Recognition of a Flavobacteriaceae acyl carrier protein by an antibody Fv

The target is an acyl carrier protein from Flavobacteriaceae, a member of the family of small proteins that carry growing fatty acid chains between enzymes.

Target sequence: METEERYQKLKEIIKIYLPEDVSILEVTNESHFINELNINSANLVDIVLDVEDAFDITLENEDMDQMLTVNDALQIIQNKLDAK

The site is mostly helical. Along the stretch from S41 to D53, the nonpolar A42, V45 and L49 are interspersed with N43 and the acidic D46, D50, E52 and D53. I16, Y17, M64 and neighboring loop residues complete the surface.

Starting Fv: VH: EVQLVESGPGLVKPSETLSLTCTVSRFKIEDFVFTWIRQPPGKGLEWIGGIYGSGSTYYSSWAKSRVTISVDTSKNQFSLKLSSVTAADTAVYYCARPYSGGGGGPNTRLLWGQGTLVTVSS VL: DIQMTQSPSSLSASVGDRVTITCQSIKSYSDYRVGWYQQKPGKAPKLLIYEDDILKSGVPSRFSGSGSGTDFTLTISSLQPEDFATYYCAGKGSDSPSWTFGQGTKVEIK

Computed backbone of the complex, before any changes:
Amino acid sequence: METEERYQKLKEIIKIYLPEDVSILEVTNESHFINELNINSANLVDIVLDVEDAFDITLENEDMDQMLTVNDALQIIQNKLDAK
Amino acid sequence: EVQLVESGPGLVKPSETLSLTCTVSRFKIEDFVFTWIRQPPGKGLEWIGGIYGSGSTYYSSWAKSRVTISVDTSKNQFSLKLSSVTAADTAVYYCARPYSGGGGGPNTRLLWGQGTLVTVSS
Amino acid sequence: DIQMTQSPSSLSASVGDRVTITCQSIKSYSDYRVGWYQQKPGKAPKLLIYEDDILKSGVPSRFSGSGSGTDFTLTISSLQPEDFATYYCAGKGSDSPSWTFGQGTKVEIK
């Protein structure tokens, strides 16, 4: 899966959970889910479930603990795709 | 990985209490809302009621008098008790969790457990 | 409790047919939304469409949802053999923790 396709799929998932006052246009690779995008811990759990479904991968608890930024998520997704 | 698993006796005698537990994995129960749904054999889905992680409960109109839903945060579980059962209470029972919404309208997605058949029979 | 009327209760169709299933609430709520679920025997319901018209990831594009207010529609543009199932609408408003299910539509392939 190409880097841009992976990024767009992740952004479509993130958009579902953004608060009304945060635009998808403000999201960058460095964006922090909790601290900058105001995505709470419950929403982050649901992002993980949607990511697993969209990419046909399985995330471990350790992966979820390390998923702090958009780039972290992209890297975790790529690592799981490579391991398939 | 399965995130919601129903457990409990598959057979309950009439007039007794049906008791089920939903064990939650991969997320903390106190962060979410949970619900119970049932489906009698060959029939449609029927909403029973739900509970917030805080312990606040809500029930369908038919469930109010017979149903108690509770949480045990130390075990990451929530439960259903349905009193005074009859054959009409035979159904597959599902625990489910609504997805959390962002800032938009209500979220109509449910994360479903696998379901467990409970038969009410002598 | 909000009531949803789903129609038809069953239908028979051929592979390739366009199938339309409707769900109607008795009252109009400005913030009421519908999801559509597919259920095969012995399995939990599977989400197809949420928030009236958003296709869940991995669901074939032949499925679509539409509607608002009191009237909601699930459409299968070209029925496939794997689409033989029972379909449910599920409604929820932001003002109520309650869930409402239509009574289901059984789709049988001729």

Binder residues carry the prefix H: for heavy chain or L: for light chain, target residues have no prefix, and numbering is sequential along each chain. All structures, and all gains and losses in binding, come from computation and not from measurement. Each candidate is built on and compared with the reference, the best design so far, which is initially the starting Fv.

1. The first candidate is H:G101Q + L:Y50W. H:G101, in CDR-H3, only grazes N43, and the framework residue L:Y50 only grazes I16. As a result of these mutations, predicted affinity increases. The glutamine lies lightly against I16, Y17 and N43, while the tryptophan packs on I16. The larger ring plausibly covers this nonpolar side chain better, although the two contributions cannot be separated. This candidate becomes the reference.

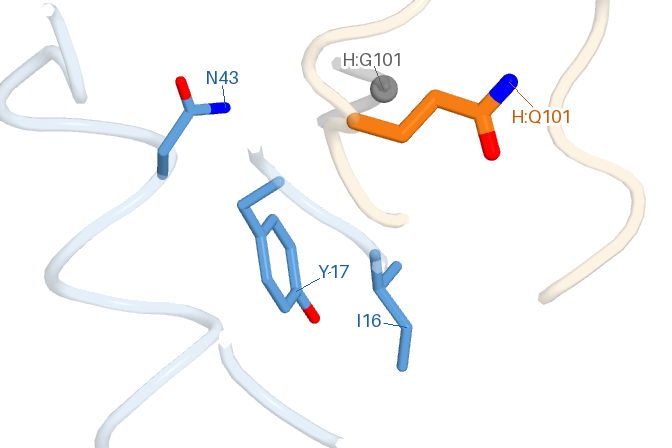
H:G101Q beside I16, Y17 and N43, with the old side chain in gray, the new one in orange and target residues in blue. These views use one predicted model apiece and draw its polar contacts as dashes; the text counts only contacts that most of the models share.

2. In H:F34W + H:S54R + H:Y99L, the CDR-H3 tyrosine being replaced packs on D46 and L49, whereas H:F34 in CDR-H1 and H:S54 in CDR-H2 have no persistent contact. If these mutations are made, binding is predicted to be much poorer. The leucine keeps D46 but loses L49, and the other two positions still do not engage. New packing of H:F27 on L49 and a backbone hydrogen bond between H:G102 and I16 do not compensate. Loss of the broad ring may be responsible, but so may the added bulk elsewhere. The reference stands.

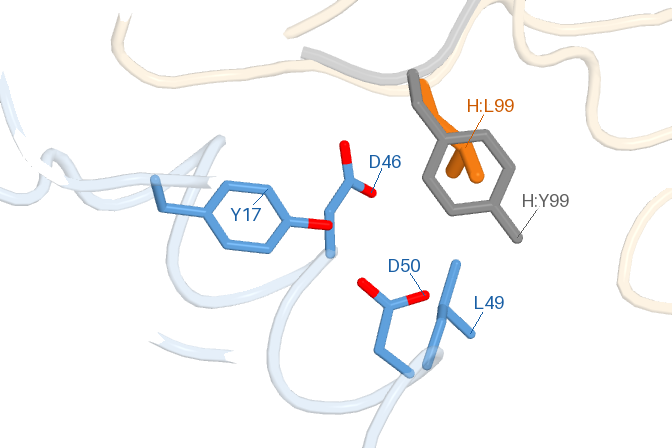
H:Y99L with Y17, D46, L49 and D50.

3. H:S100D + H:R109K alters two polar residues of CDR-H3. The serine packs on A42 and hydrogen-bonds to the A42 backbone, N43 and D46; the arginine hydrogen-bonds to Y17 and forms a salt bridge with D50. Should the pair be adopted, the target is expected to be held far more weakly. No reliable binding mode emerges. Aspartate would bring a negative charge up against D46, and lysine, though positive, lacks arginine's reach and array of donors. Either could be costly, and neither is kept.

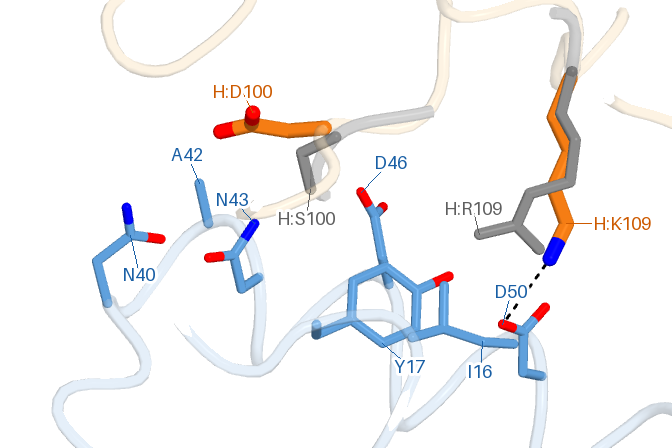
H:S100D + H:R109K amid I16, Y17, A42, N43, D46 and D50.

4. Next comes H:F27G + H:F34Y + H:S54G. Of the original residues, only H:F27 in CDR-H1 has a steady contact, packing on V45. With these mutations, computed affinity rises. H:G27 barely reaches V45, H:Y34 and H:G54 stay clear of the target, and the H:G102 backbone bonds to that of I16. That bond also appears in candidate 2, so it cannot ensure a gain; the glycines may instead let the loops settle more comfortably. All three mutations enter the reference.

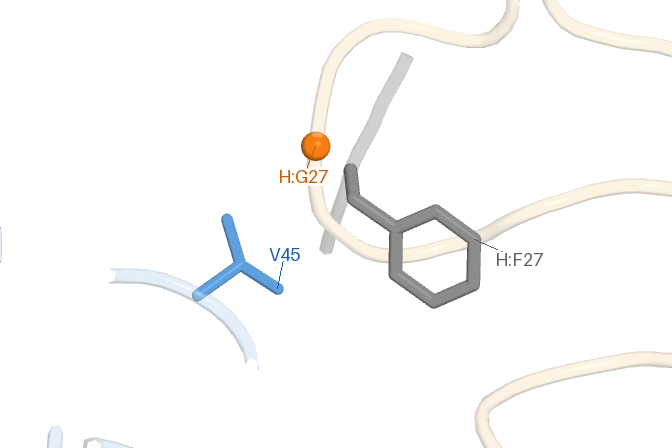
H:F27G next to V45.

5. H:F32H + H:S100Y + L:S57K replaces a CDR-H1 ring that packs on A42 and V45, the serine bonded to A42, N43 and D46, and a CDR-L2 serine that brushes A54. If all three are made, binding is likely to be far poorer. The complex cannot be modelled with confidence. Histidine is smaller and more polar than phenylalanine, and tyrosine probably overfills the serine's space, but the blame cannot be apportioned. The candidate is dropped.

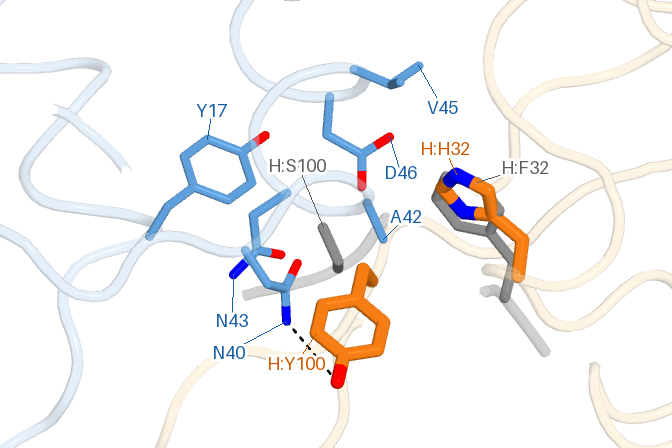
H:S100Y + H:F32H with Y17, A42, N43, V45 and D46.

6. H:Y99W alone enlarges the ring that lies on D46 and L49. Should it be adopted, the target is predicted to be held much more weakly. The Fv no longer finds a well-defined position. Aromatic character is apparently not enough here: the fused rings may be too wide, or the tyrosine hydroxyl may be missed. Tyrosine stays.

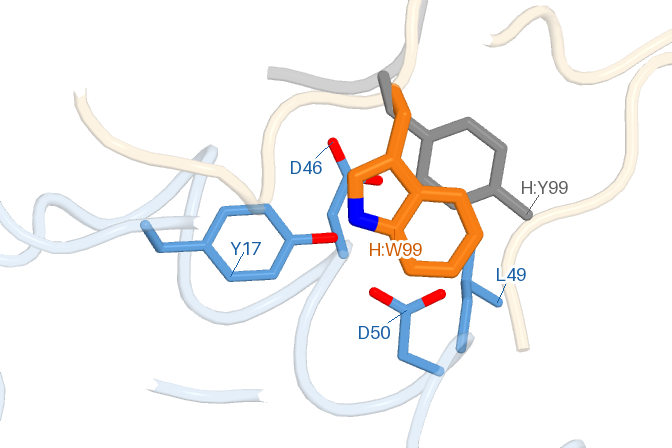
H:Y99W, superimposed on the reference pose, with Y17, D46, L49 and D50.

7. L:I54K puts a positive charge at a CDR-L2 position with no lasting target contact. As a result, predicted affinity holds about level. The lysine finds no partner either, although H:L111 now packs on L49. Even against an acidic target, added charge seems to offer little without a carboxylate in reach. The reference is unchanged.

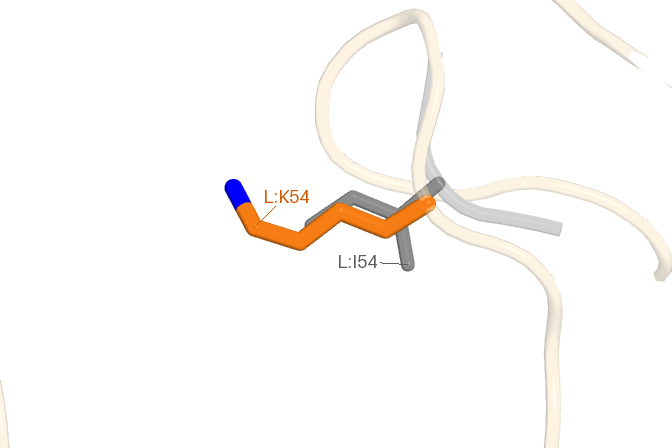
L:I54K, with no target residue near enough to be drawn.

8. H:F32W enlarges the ring resting on A42 and V45. If it is made, modelled binding is much poorer. No dependable arrangement of the complex is found. These short target side chains let a ring approach the helix closely, which probably leaves little room for an indole. The mutation is set aside.

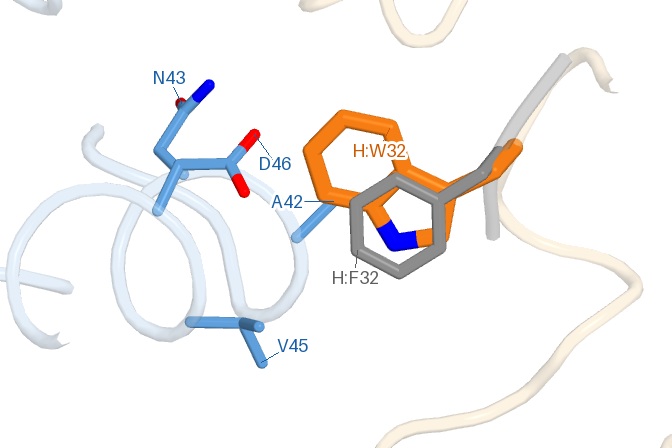
H:F32W, overlaid on the reference pose, with A42, N43, V45 and D46.

9. H:F32L offers the same A42 and V45 patch an aliphatic side chain. Should it be adopted, the target is expected to be held far less tightly. Again the placement of the Fv is uncertain. Together with candidate 8, this suggests that shape matters beyond hydrophobicity, since branched leucine cannot reproduce a flat phenyl face. Phenylalanine remains.

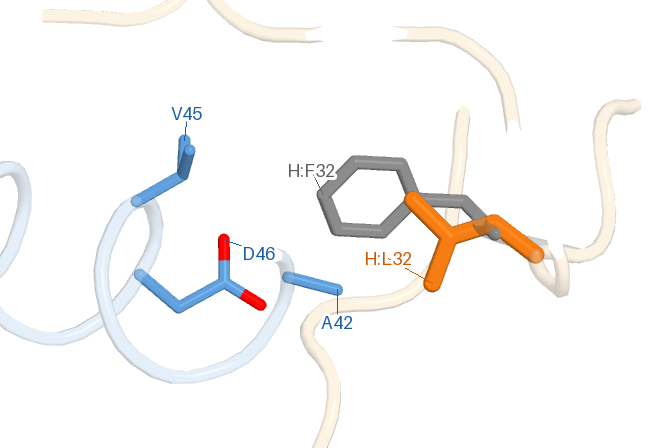
H:F32L facing A42, V45 and D46.

10. H:N107S shortens a CDR-H3 residue that makes no steady contact. As a result of this mutation, predicted affinity increases. The serine does not engage the target either, and H:S100 gives up its hydrogen bond to the A42 backbone. The contacts do not explain the gain, which may arise from the loop's own conformation. This is the new reference.

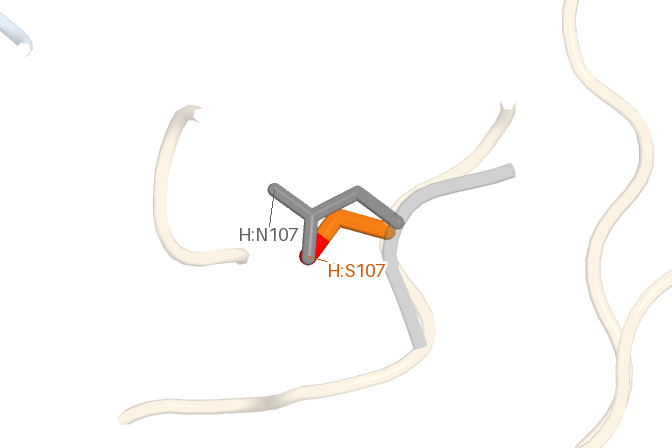
H:N107S, with no target residue within drawing range.

11. H:S100L removes the hydroxyl from a residue that hydrogen-bonds to N43 and D46. If it is made, binding is likely to be much poorer. The Fv shifts on the target, and the leucine has no stable contact. H:G102 and L:W50 both lose I16, and H:R109 loses its bond to Y17. A bulky nonpolar group in this polar spot appears to dislodge the surrounding interface as well. The serine is retained.

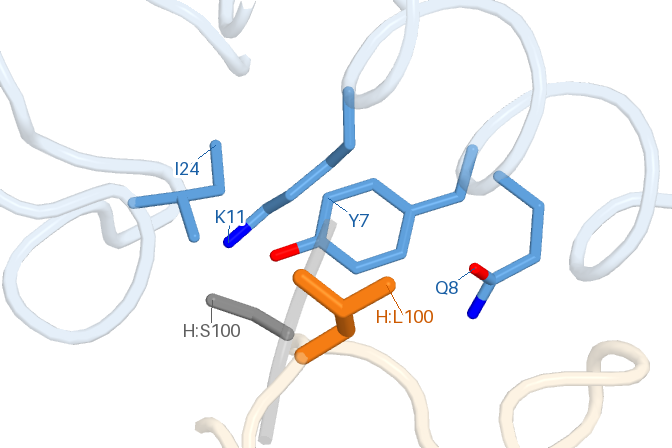
H:S100L, with the reference binder laid onto the candidate's pose, near Y7, Q8, K11 and I24.

12. H:R97M exchanges the CDR-H3 arginine that forms a salt bridge with D46 for a long, neutral residue. Should it be adopted, the predicted hold on the target is far weaker. No convincing complex forms in the model. Methionine preserves much of the length but none of the charge, so D46 probably needs a counterion when the Fv covers it. The reference stands.

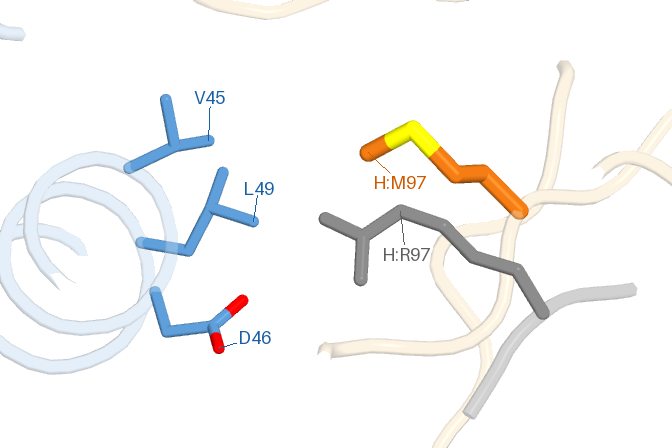
H:R97M with V45, D46 and L49.

13. H:S100N places an amide where the serine bonds to N43 and D46. With this mutation, computed affinity decreases, though less severely than with leucine. Asparagine keeps the bond to N43 and the main-chain bond to D46, and H:D31 gains packing on A42, but the side-chain bond to D46 is lost. Polarity seems to preserve the pose, while the short hydroxyl better fits the geometry. The mutation is not kept.

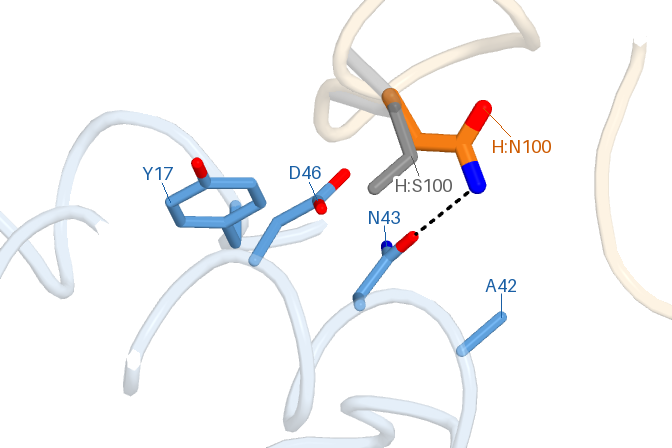
H:S100N among Y17, A42, N43 and D46.

14. H:R109G deletes the side chain that links Y17 and D50. If it is made, binding is predicted to be far poorer. Glycine makes no steady contact, and the side chain of H:S100 loses its bonds to N43 and D46. L:K56 and L:S57 take up D50, by a salt bridge and by packing, without restoring the outcome. The arginine thus appears to brace neighboring contacts as well as pair a charge, and it stays.

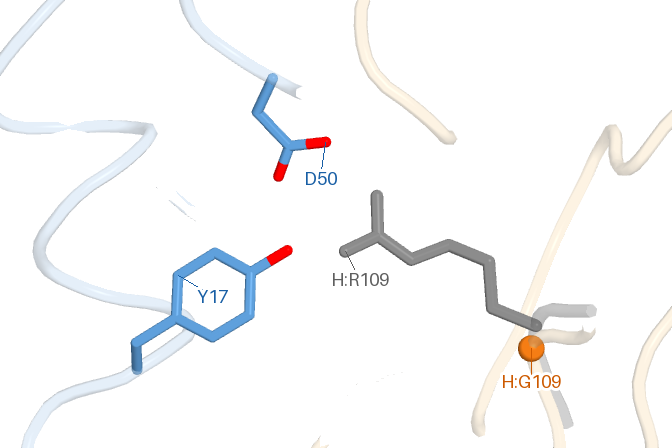
H:R109G opposite Y17 and D50.

15. H:F32L + H:L111F + L:K56A changes the ring on A42 and V45, a CDR-H3 leucine that skims L49, and the CDR-L2 lysine paired with D53. Should the set be adopted, the target is expected to be held much more weakly. The binding mode is unresolved. H:F32L does this by itself, so the result shows only that the other mutations fail to rescue it. None is carried forward.

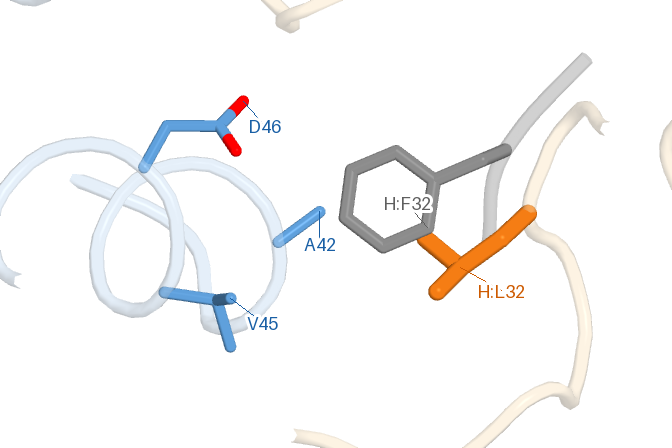
H:F32L in this combination, with A42, V45 and D46.

16. In H:Y34W + H:Y99I + H:Q101S, the outgoing H:Y34 has no steady contact, H:Y99 packs on D46 and L49, and H:Q101 lightly touches I16, Y17 and N43. As a result of these mutations, predicted affinity falls sharply. Isoleucine retains both of tyrosine's partners, but serine only brushes I16. H:Q3 loses L49, H:G102 loses its bond to I16, and H:E1 comes near the like-charged E60, despite new packing of H:R26 on V45 and H:S100 on Y17. Like candidate 2, this one combines H:W34 with an aliphatic residue at H:99, so either may disturb the fit. The reference is unchanged.

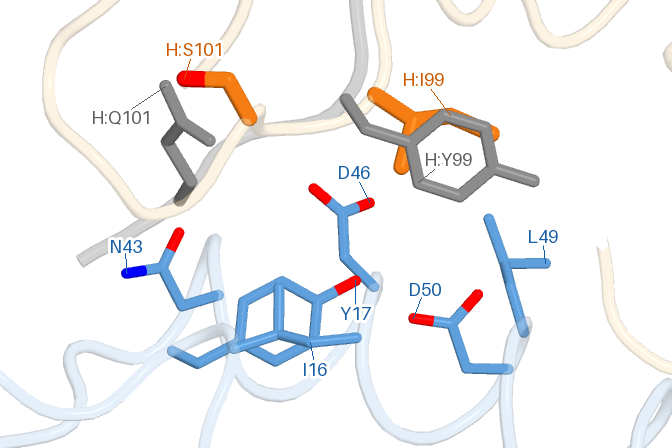
H:Y99I + H:Q101S with I16, Y17, N43, D46, L49 and D50.

17. H:D31Y + H:F32Y alters adjacent CDR-H1 residues, an aspartate that grazes S41 and A42 and the ring on A42 and V45. If both are made, binding is likely to be poorer. H:Y31 packs on S41 and A42. H:Y32 packs on A42 and D46 and hydrogen-bonds to D46 and the A42 backbone, but leaves V45. The new polar bonds may not repay the lost nonpolar contact and the cost of shedding water, though H:Y31 could also be responsible. Neither is kept.

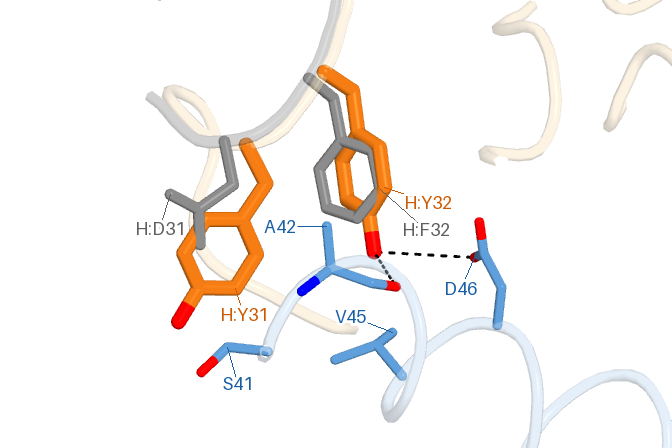
H:F32Y + H:D31Y against S41, A42, V45 and D46.

18. L:S57V replaces a CDR-L2 serine that now just touches D53. Should it be adopted, the target is predicted to be held about equally tightly. The valine packs on K9, E12, I13 and A54, and H:L111 packs on L49. These additions at the edge of the site may be too exposed to contribute much. The reference stays as it is.

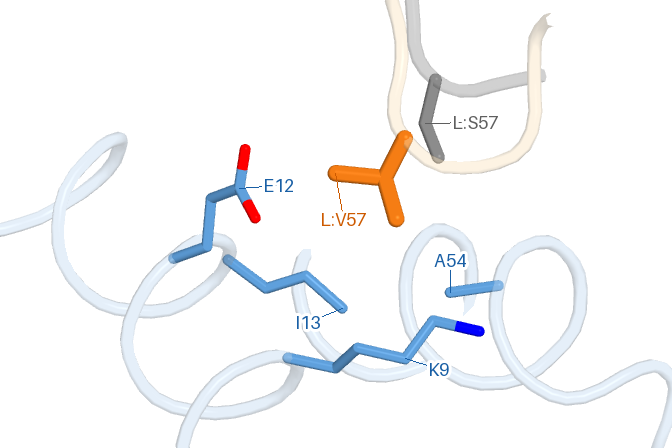
L:S57V with K9, E12, I13 and A54.

The best design overall is candidate 10, which carries H:F27G + H:F34Y + H:S54G + H:G101Q + H:N107S + L:Y50W. It is predicted to bind far better than the starting Fv, and its interface is modelled with confidence.

Final Fv: VH: EVQLVESGPGLVKPSETLSLTCTVSRGKIEDFVYTWIRQPPGKGLEWIGGIYGGGSTYYSSWAKSRVTISVDTSKNQFSLKLSSVTAADTAVYYCARPYSQGGGGPSTRLLWGQGTLVTVSS VL: DIQMTQSPSSLSASVGDRVTITCQSIKSYSDYRVGWYQQKPGKAPKLLIWEDDILKSGVPSRFSGSGSGTDFTLTISSLQPEDFATYYCAGKGSDSPSWTFGQGTKVEIK

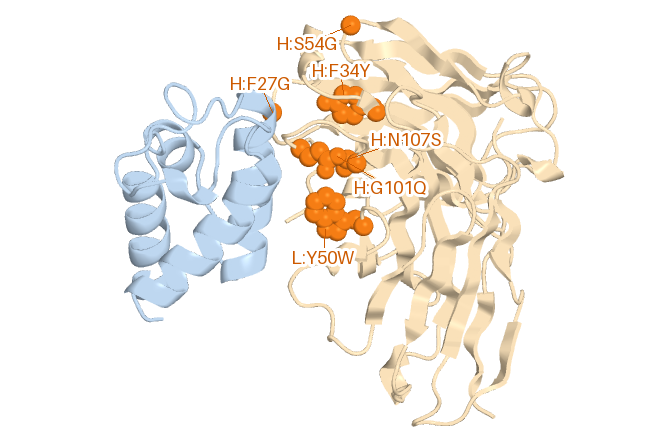
The final complex, with the target in pale blue, the binder in pale orange and side chains that differ from the start as orange spheres.

Against this target, the predictions favor precisely placed positive charges and hydrogen-bond donors: arginine at H:97 for D46, arginine at H:109 for D50 and Y17, and a small serine at H:100 for N43 and D46. Beside them, they favor closely fitted rings, with phenylalanine at H:32 on A42 and V45 and tyrosine at H:99 on D46 and L49. I16 is met by the H:G102 backbone and by tryptophan at L:50, which arrives together with H:Q101. H:R26 on E52, L59 and M64, H:Q3 on L49 and L:K56 on D53 complete the interface, although none is tested alone.

The predictions disfavor removing either central arginine, putting a larger residue at H:100, or resizing the rings at H:32 and H:99. Charge with no partner and extra packing at the rim bring no computed benefit. The gains come from leaving the central residues intact and changing their surroundings, including loop positions that make no steady contact with the target.